A tryptophan on a helix, with a phenylalanine nearby and charged side chains around it, marks the site examined here on a NurA domain-containing protein from Thermoprotei. The binder is a nanobody, numbered sequentially along its chain rather than by an antibody scheme. All structures are computed, and the effect of each edit is inferred from the modelled interface, not measured.

Target sequence: MGEHIKVDEIKKFLEEKIQELKKEKEVLELILSLLESGMIGPHSPIKAEPRPGEKIVPLRSSDGTLLAEMYVGKTEMRIVPFTELSVDVPPFRQFFIARVLEGIKKKDLDRIERGQLDPSKAFDYEIIVDRKIIKEIRLKNIFDERRRMDIKSSIKWTLEKMFEKTKKKRSSLRS

Starting nanobody: QVQLVESGGGLVQPGRSLRLSCAASGYISGLSIMAWYRQAPGKQRELVASIASEDFTDYADSVKGRFTISRDNGKNTVYLQMNSLKPEDTAVYYCNVYGTGYWGQGTQVTVSS

Predicted starting complex, target first:
């Protein structure tokens, strides 16, 4: 009697682990593809200076620390972190890249397939990285104010959580 | 434009539970990040919990393990389940679209014997 219940519990646990590993595989394949395409990595060192018509929006943590500046253009956005934040710190890969950025790309791809969007107007992005440290995030073809709001809110939340995790790690080592 | 209405506050004894709701009208998407803040008399407003998705939530240390933020898929409603309430949780609780100026009017939670 009890052994049959235990087998079902083990099966459920294994099924959950398989799903978790599939999600992890997808994220790792995405990051590998970004590295291979040059969309992230040391091959794209870009100076972060304002362009004509860009608005500068500081992103600060709750304690006032400047985490990044956003350079907001008409259809573009560039995010330049000032704090050293590794691409490996959650939730950057798992949420911002995999859910937000790739989600938006998928929505535009679906629109292209339905003949509702010119491929030249599709959302795209590039992440500039040096030795795992995020140097710049470039976003293009943002024509919708709601989409711009979503991206702005998501990156602000993401950077704040990454900074908090880095801060907690330092505090833990000191104590 | 977003309008936020909190509800579910009240007076409860220590150790009891309350569930706050935040109904939103206007722009709220699955990518919108929602947050609960609280403000006790004479104190600064503090972040209590935030939810980016079901897998990405964050909590203040003072409420971790006792409070759970959740979001009703397909509805513009965010919840804060508050268990094992303490007198220190007494505050006005506010719903907010994270990173914006869109705030509700707040709902009072009072934990007192």
């Amino acid at each position: 009697m009890g052994e049959h219940i235990k087998v079902d519990e083990i099966k459920k646990f294994l099924e959950e682990k398989i799903q978790e590993l599939k999600k992890e595989k997808e994220v790792l394949e995405l990051i590998l593809s970004l590295l291979e395409s040059g969309m992230i990595g040391p091959h794209s060192p870009i100076k972060a200076e304002p362009r004509p018509g860009e608005k500068i929006v500081p992103l600060r943590s709750s304690d006032g620390t400047l985490l990044a500046e956003m350079y907001v253009g008409k259809t573009e956005m560039r995010i330049v972190p000032f704090t050293e934040l590794s691409v490996d710190v959650p939730p950057f890969r798992q949420f911002f890249i995999a859910r937000v950025l790739e989600g938006i790309k998928k929505k535009d791809l679906d629109r292209i397939e339905r003949g509702q969007l010119d491929p030249s107007k599709a959302f795209d992005y590039e992440i500039i990285v040096d030795r795992k440290i995020i140097k710049e995030i470039r976003l293009k073809n943002i024509f919708d104010e709601r989409r711009r709001m979503d991206i702005k809110s998501s990156i602000k939340w993401t950077l704040e959580k990454m900074f908090e995790k880095t801060k907690k790690k330092r505090s833990s080592l000191r104590s | 434009q977003v309008q936020l209405v909190e509800s579910g506050g009240g007076l409860v004894q220590p150790g009891r539970s309350l569930r706050l709701s935040c109904a939103a009208s206007g722009y709220i998407s699955g990518l919108s990040i929602m947050a609960w803040y609280r403000q006790a008399p004479g104190k600064q407003r503090e972040l209590v919990a935030s939810i980016a998705s079901e897998d990405f939530t964050d909590y203040a240390d003072s409420v971790k393990g006792r409070f759970t933020i959740s979001r009703d898929n397909g509805k513009n409603t965010v919840y804060l389940q508050m268990n094992s309430l303490k007198p220190e949780d007494t505050a006005v609780y506010y719903c907010n679209v994270y990173g914006t100026g869109y705030w509700g009017q707040g709902t009072q939670v009072t934990v007192s014997s």

In the starting model, the target's Trp157 and Phe95 lie against the binder's Ile33, Ala52 and Phe56. CDR1 reaches the target's Val100, Ile104, Arg146 and Asp150, CDR2 meets Arg99 and Lys161, and CDR3 lies along the helix from Ser153 to Glu160. Each variant is made from, and compared with, the incumbent, the best design up to that point. Edits are always to the binder.

For Leu31Ile+Asp58Ala, the predicted effect is negative. Leu31 in CDR1 packs against the target's Val100, Ile104 and Asp150, whereas isoleucine, branching closer to the backbone, keeps only Asp150. In CDR2, Ala58 still touches target Lys161 but gives up the salt bridge, while also shedding an unfavorable approach to Glu164. Either the lost packing or the lost charge pair could be responsible.

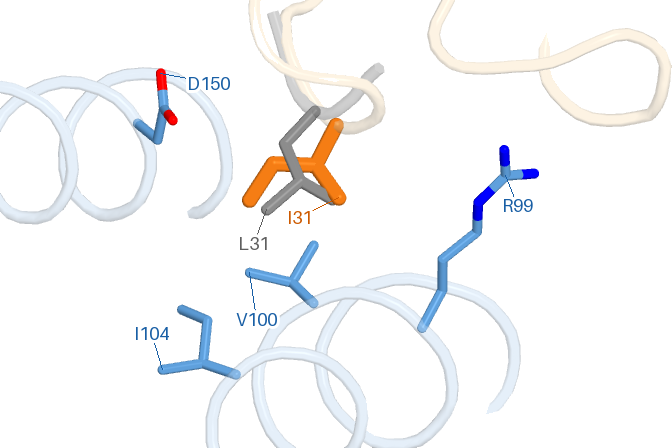
Leu31Ile beside target Arg99, Val100, Ile104 and Asp150, with the old side chain gray, the new one orange and target residues blue. Throughout, dashed lines are the polar contacts of just the one model drawn; a bond that most other predictions lack is treated as absent in the text.

Ser29Gly+Asp55Phe has a strongly negative predicted effect. Glycine lacks the hydroxyl through which Ser29 bonds to target Asp150, and Phe55 finds no stable contact to replace the salt bridge from Asp55 to target Arg99. Binder residues 31 and 33 gain backbone hydrogen bonds to the target's Ser154 and Ser153, respectively, but these apparently do not compensate.

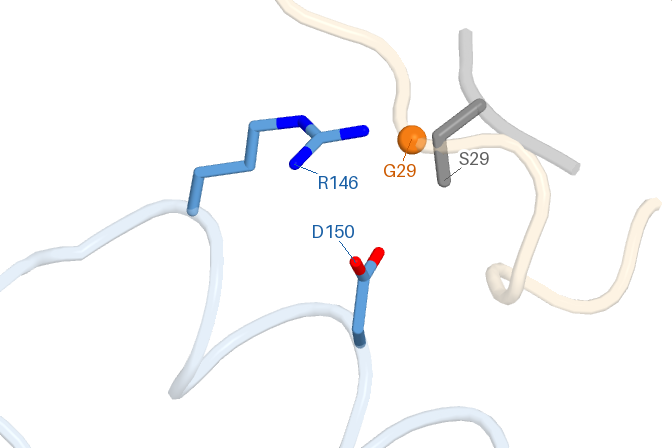
Ser29Gly with target Arg146 and Asp150.

With Tyr27Phe+Tyr98Thr, the predicted effect is again strongly negative, and the model cannot place the nanobody reliably. In the incumbent, Tyr27 rests on target Arg146. Tyr98 in CDR3 packs against target Lys156 and Trp157 and hydrogen-bonds to Glu160 and, through the backbone, to Ser153. Threonine removes the ring and most of the reach, plausibly a greater loss than the hydroxyl at position 27.

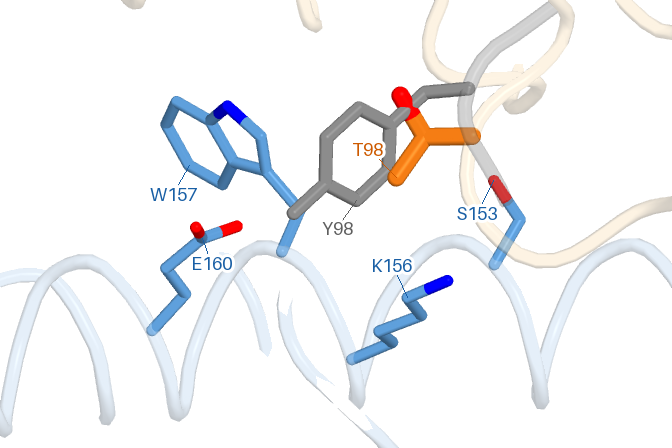
Tyr98Thr with target Ser153, Lys156, Trp157 and Glu160.

The predicted effect of Ala52Asp+Tyr98Leu is large and negative, with no dependable binding geometry. Ala52 in CDR2 sits against the target's Phe95 and Trp157, where a carboxylate would probably be costly to bury. Leucine keeps position 98 hydrophobic but cannot hydrogen-bond to target Glu160.

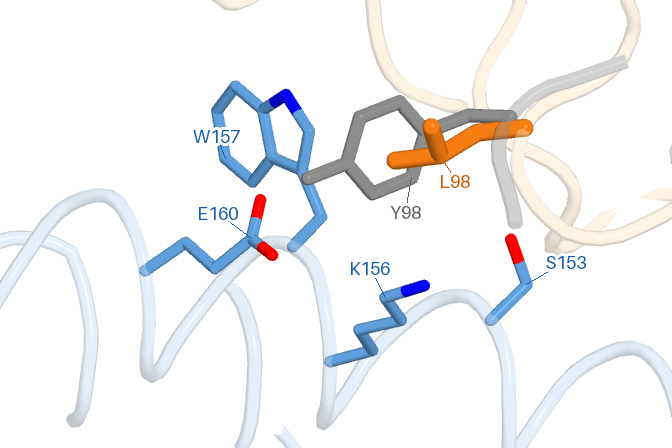
Tyr98Leu, laid onto the incumbent's pose, with target Ser153, Lys156, Trp157 and Glu160.

Ser29Arg+Gly99Met gives a negative predicted effect. Arg29 trades the hydrogen bond to target Asp150 for a position near the like-charged Arg146. In CDR3, where Gly99 only grazes target Lys156, methionine packs against Lys152, Ser153 and Lys156. However, binder Ile33 loses target Phe95, and Tyr98 loses its backbone bond to Ser153, so the added surface comes with losses elsewhere.

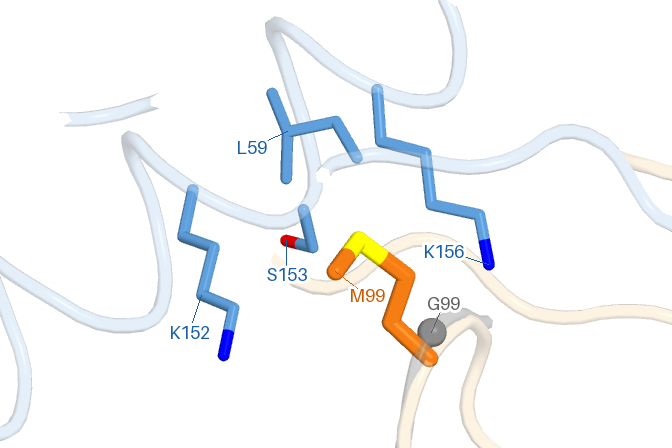
Gly99Met with target Leu59, Lys152, Ser153 and Lys156.

Ser32Asn+Ser50Tyr is strongly negative in its predicted effect and leaves the placement of the nanobody uncertain. Ser32 in CDR1 has only a marginal contact with target Asp150, while Ser50 in CDR2 hydrogen-bonds to Trp157. A tyrosine ring may simply be too large for the space beside that indole.

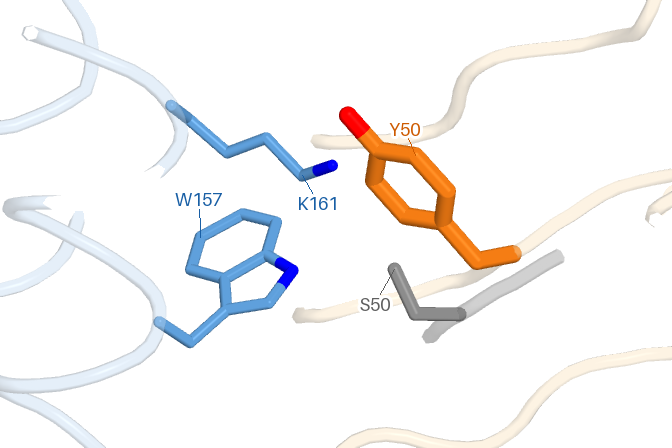
Ser50Tyr with target Trp157 and Lys161.

Ser32Asn+Phe56Tyr also carries a large negative predicted effect. Asn32 hydrogen-bonds to target Asp150, Tyr56 preserves the phenylalanine's packing on target Pro91, Gln94, Phe95 and Trp157, and binder Leu31 gains a backbone bond to Ser154. The visible loss is the salt bridge between binder Asp55 and target Arg99. That may matter, although the contacts do not fully explain so large a decline.

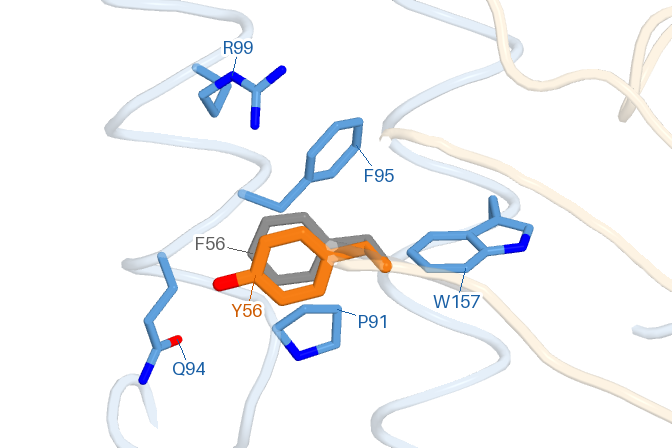
Phe56Tyr with target Pro91, Gln94, Phe95, Arg99 and Trp157.

For Ser29Asn+Leu31Phe, the predicted effect is negative. Asparagine retains the hydrogen bond to target Asp150, and Phe31 keeps the leucine's partners while adding target Phe95. Nothing in these contacts accounts for the result, which shows that touching more of the target need not improve a design.

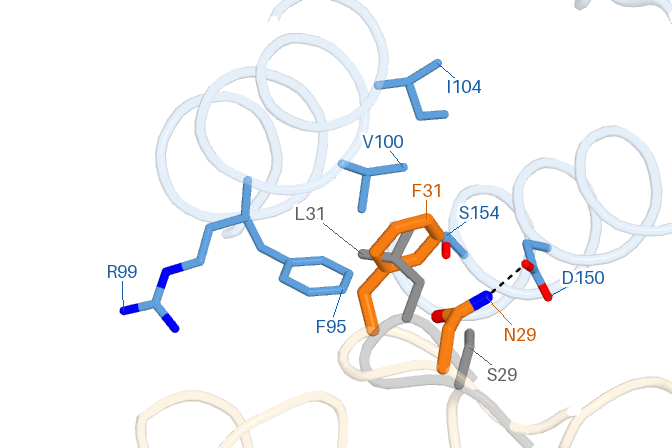
Leu31Phe and Ser29Asn with target Phe95, Arg99, Val100, Ile104, Asp150 and Ser154.

A strongly negative predicted effect follows from Tyr27Asn+Ile33Leu, both in CDR1. Asn27 still lies against target Arg146, which binder Ser29 now touches too, and Leu33 meets Phe95 and Trp157 as isoleucine does. The retained contacts leave the outcome unexplained, though the lost ring or the altered branching could give a poorer fit to the same partners.

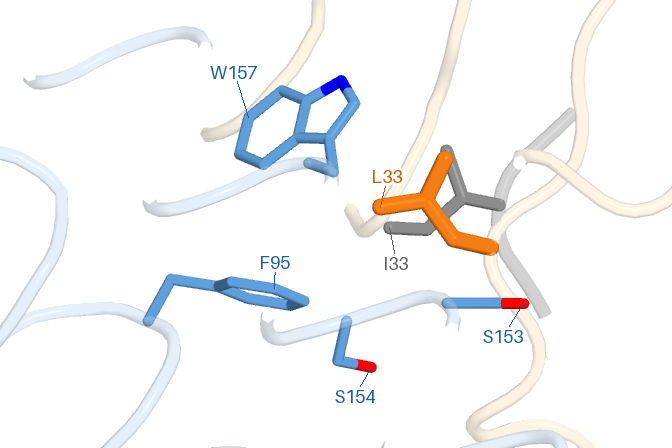
Ile33Leu with target Phe95, Ser153, Ser154 and Trp157.

For Ser32Ala+Asp58Ser, the predicted effect is positive. Ala32 makes no lasting target contact, where serine made very little. Ser58 keeps the packing against target Lys161 and replaces the salt bridge with a hydrogen bond, without holding a negative charge near Glu164. A neutral polar group may suit a spot flanked by opposite charges, but an indirect contribution from Ala32 cannot be excluded. Both edits are carried forward in the new incumbent.

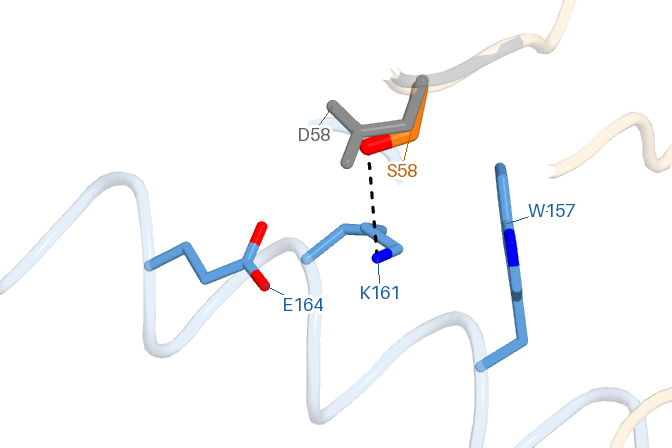
Asp58Ser with target Trp157, Lys161 and Glu164.

Ser50Val+Tyr98Gly has a large negative predicted effect, and no reliable pose emerges. In the incumbent, Ser50 both packs against and hydrogen-bonds to target Trp157, and valine's side chain cannot form that bond. Glycine removes the whole side chain that spans target Lys156, Trp157 and Glu160. Both edits thus take partners from the same tryptophan.

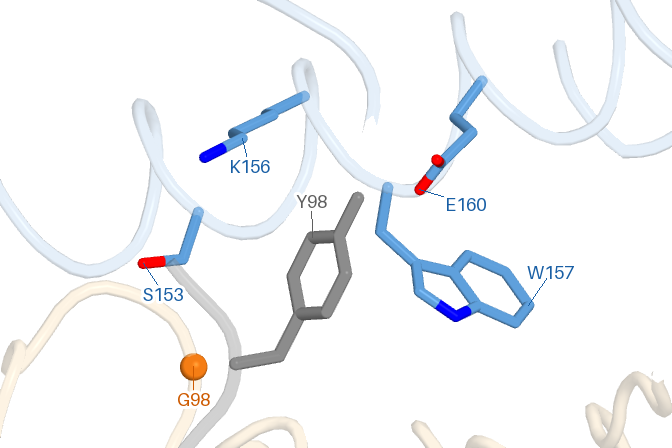
Tyr98Gly, laid onto the incumbent's pose, with target Ser153, Lys156, Trp157 and Glu160.

The predicted effect of Ala52Tyr+Ser58Gly is negative. Tyr52 keeps target Phe95 but loses Trp157, and Gly58 merely brushes Trp157 and Lys161, without the serine's hydrogen bond. The binder's Ser53 and Asp55 both let go of target Arg99, suggesting that a bulky ring at position 52 may displace the neighboring part of CDR2.

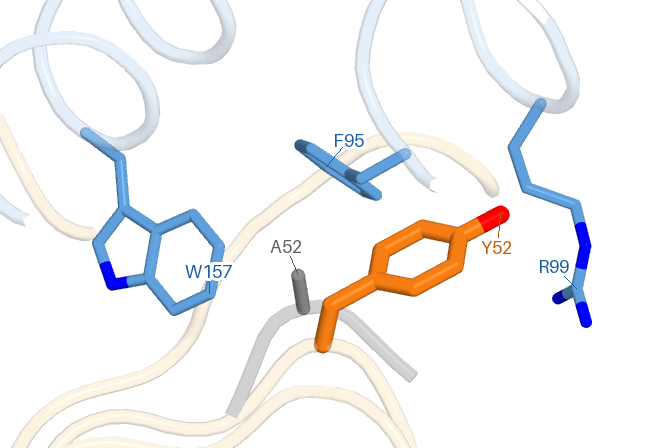
Ala52Tyr with target Phe95, Arg99 and Trp157.

With Ser50Asp+Gly99Ser, the predicted effect is essentially neutral. Asp50 keeps the hydrogen bond and packing with target Trp157 and adds a salt bridge to Lys161. Ser99, like glycine, scarcely reaches target Ser153 and Lys156. Binder Ile33 loses target Phe95, and Tyr98 loses its backbone bond to Ser153, so gains and losses may cancel. The incumbent is retained.

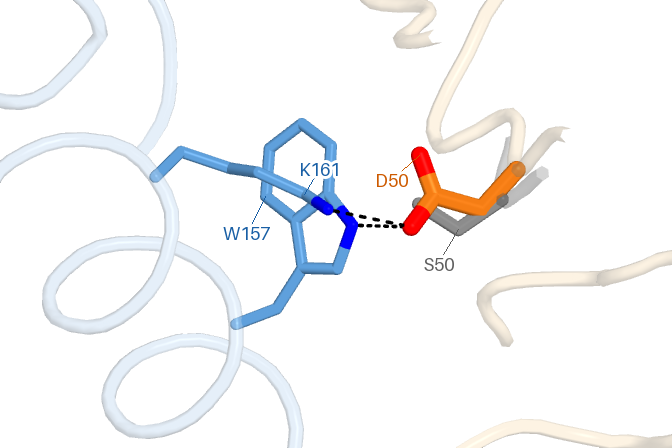
Ser50Asp with target Trp157 and Lys161.

Ser29His+Phe56Ala produces a strongly negative predicted effect and an unresolved pose. In the incumbent, Phe56 lies among the target's Pro91, Gln94, Phe95, Arg99 and Trp157, a surface that a methyl group could hardly cover. Histidine may also disturb the hydrogen bond from position 29 to target Asp150.

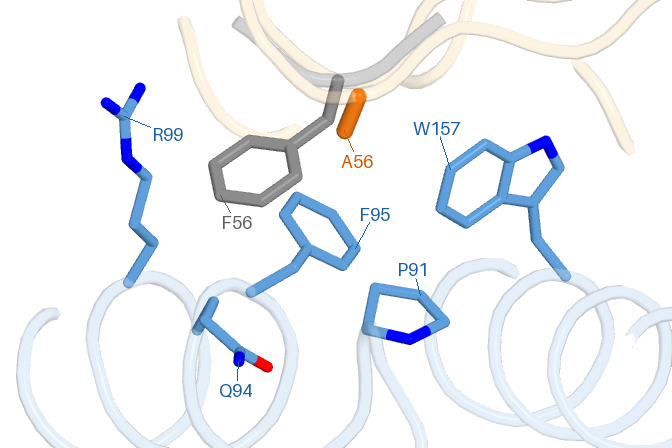
Phe56Ala with target Pro91, Gln94, Phe95, Arg99 and Trp157.

For Ser58Glu+Gly99Ser, the predicted effect is large and negative. Glu58 packs on target Trp157 and Lys161 and forms a salt bridge to Lys165, but lacks the serine's hydrogen bond to Lys161. Ser99 again makes little contact. Hydrophobic packing recedes, as binder Leu31 loses target Ile104, Ile33 loses Phe95, and Phe56 loses Trp157. Since Ser99 was tolerated alongside Asp50, the long glutamate is the likelier cause, though it is not tested alone.

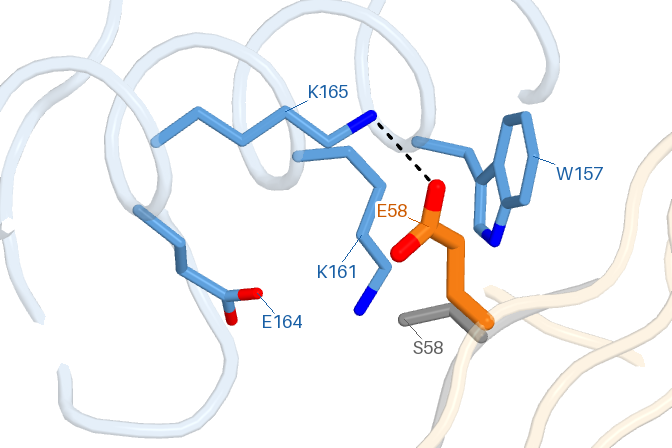
Ser58Glu with target Trp157, Lys161, Glu164 and Lys165.

Phe56Leu+Tyr98Asn is strongly negative in predicted effect, and the model finds no trustworthy arrangement of the complex. The edits remove both binder rings that lie against target Trp157. Leucine offers less flat surface than phenylalanine, and asparagine, though able to hydrogen-bond, probably cannot match the tyrosine's packing and its reach to target Glu160.

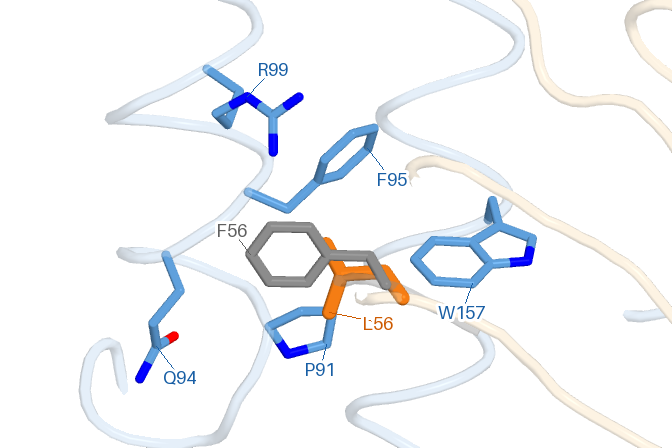
Phe56Leu with target Pro91, Gln94, Phe95, Arg99 and Trp157.

Gly30Ser+Gly99Asp has a positive predicted effect. Position 30 in CDR1 has no persistent target contact before or after. Asp99, in contrast to glycine, forms salt bridges with target Lys152 and Lys156 and both packs against and hydrogen-bonds to Ser153, while binder Tyr98 gives up its backbone bond to that serine. Matching the lysines with a carboxylate is the likely source of the gain, although Ser30 could influence the shape of its loop. This variant becomes the incumbent.

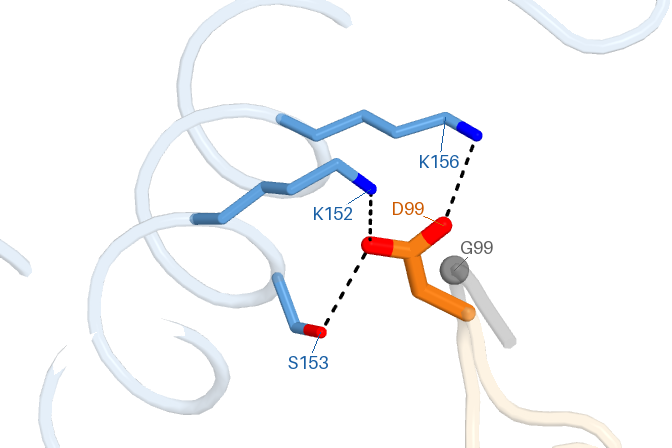
Gly99Asp with target Lys152, Ser153 and Lys156.

The predicted effect of Ser50Tyr+Asp99Asn is strongly negative, with no convincing placement of the nanobody. Asparagine has roughly the aspartate's shape but no charge to pair with target Lys152 and Lys156. Tyr50 replaces the serine bonded to target Trp157, and it appeared in an earlier variant without a reliable pose, so the result cannot be assigned to the lost charge alone.

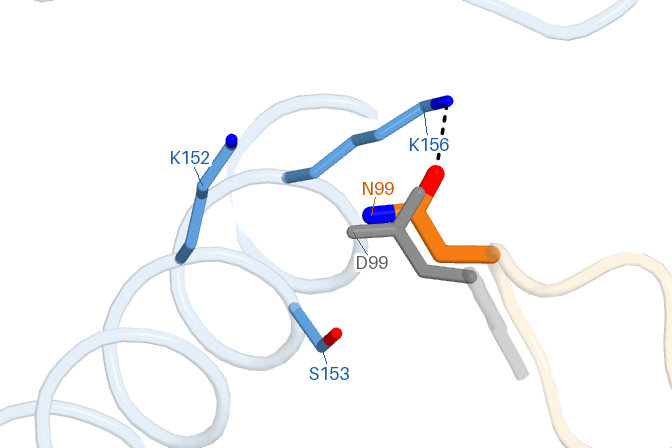
Asp99Asn with target Lys152, Ser153 and Lys156.

The best design overall carries Gly30Ser+Ser32Ala+Asp58Ser+Gly99Asp. Its predicted effect relative to the start is large and positive, and its interface is modelled with confidence.

Final nanobody: QVQLVESGGGLVQPGRSLRLSCAASGYISSLAIMAWYRQAPGKQRELVASIASEDFTSYADSVKGRFTISRDNGKNTVYLQMNSLKPEDTAVYYCNVYDTGYWGQGTQVTVSS

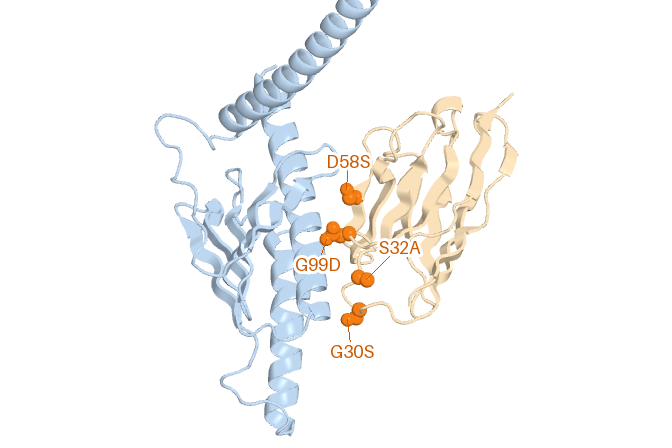
The final complex, with the target pale blue, the binder pale orange and side chains that differ from the start as orange spheres.

The predictions favor a binder that closely surrounds the target's Trp157 and Phe95, with Ile33 and a small Ala52 against both, and aromatic rings at positions 56 and 98. Every variant replacing Phe56 or Tyr98 has a strongly negative predicted effect, although each also carries a second edit. Binder position 50 appears to need a small hydrogen-bonding side chain, serine or possibly aspartate, and Leu31 suits the target's Val100 and Ile104.

Around this core, the predictions favor polar groups matched to their surroundings: an aspartate at binder position 99 for target Lys152 and Lys156, Ser53 and Asp55 for Arg99, Ser29 for Asp150, and a short, neutral Ser58 for Lys161. The favored design also keeps Tyr27 against target Arg146 and a framework salt bridge from Asp61 to target Lys168. The predictions argue against bulk at binder positions 50 and 52, charge against the aromatic pair at 52, asparagine at 32, a positive charge near target Arg146, and new peripheral contacts that come at the expense of hydrophobic packing.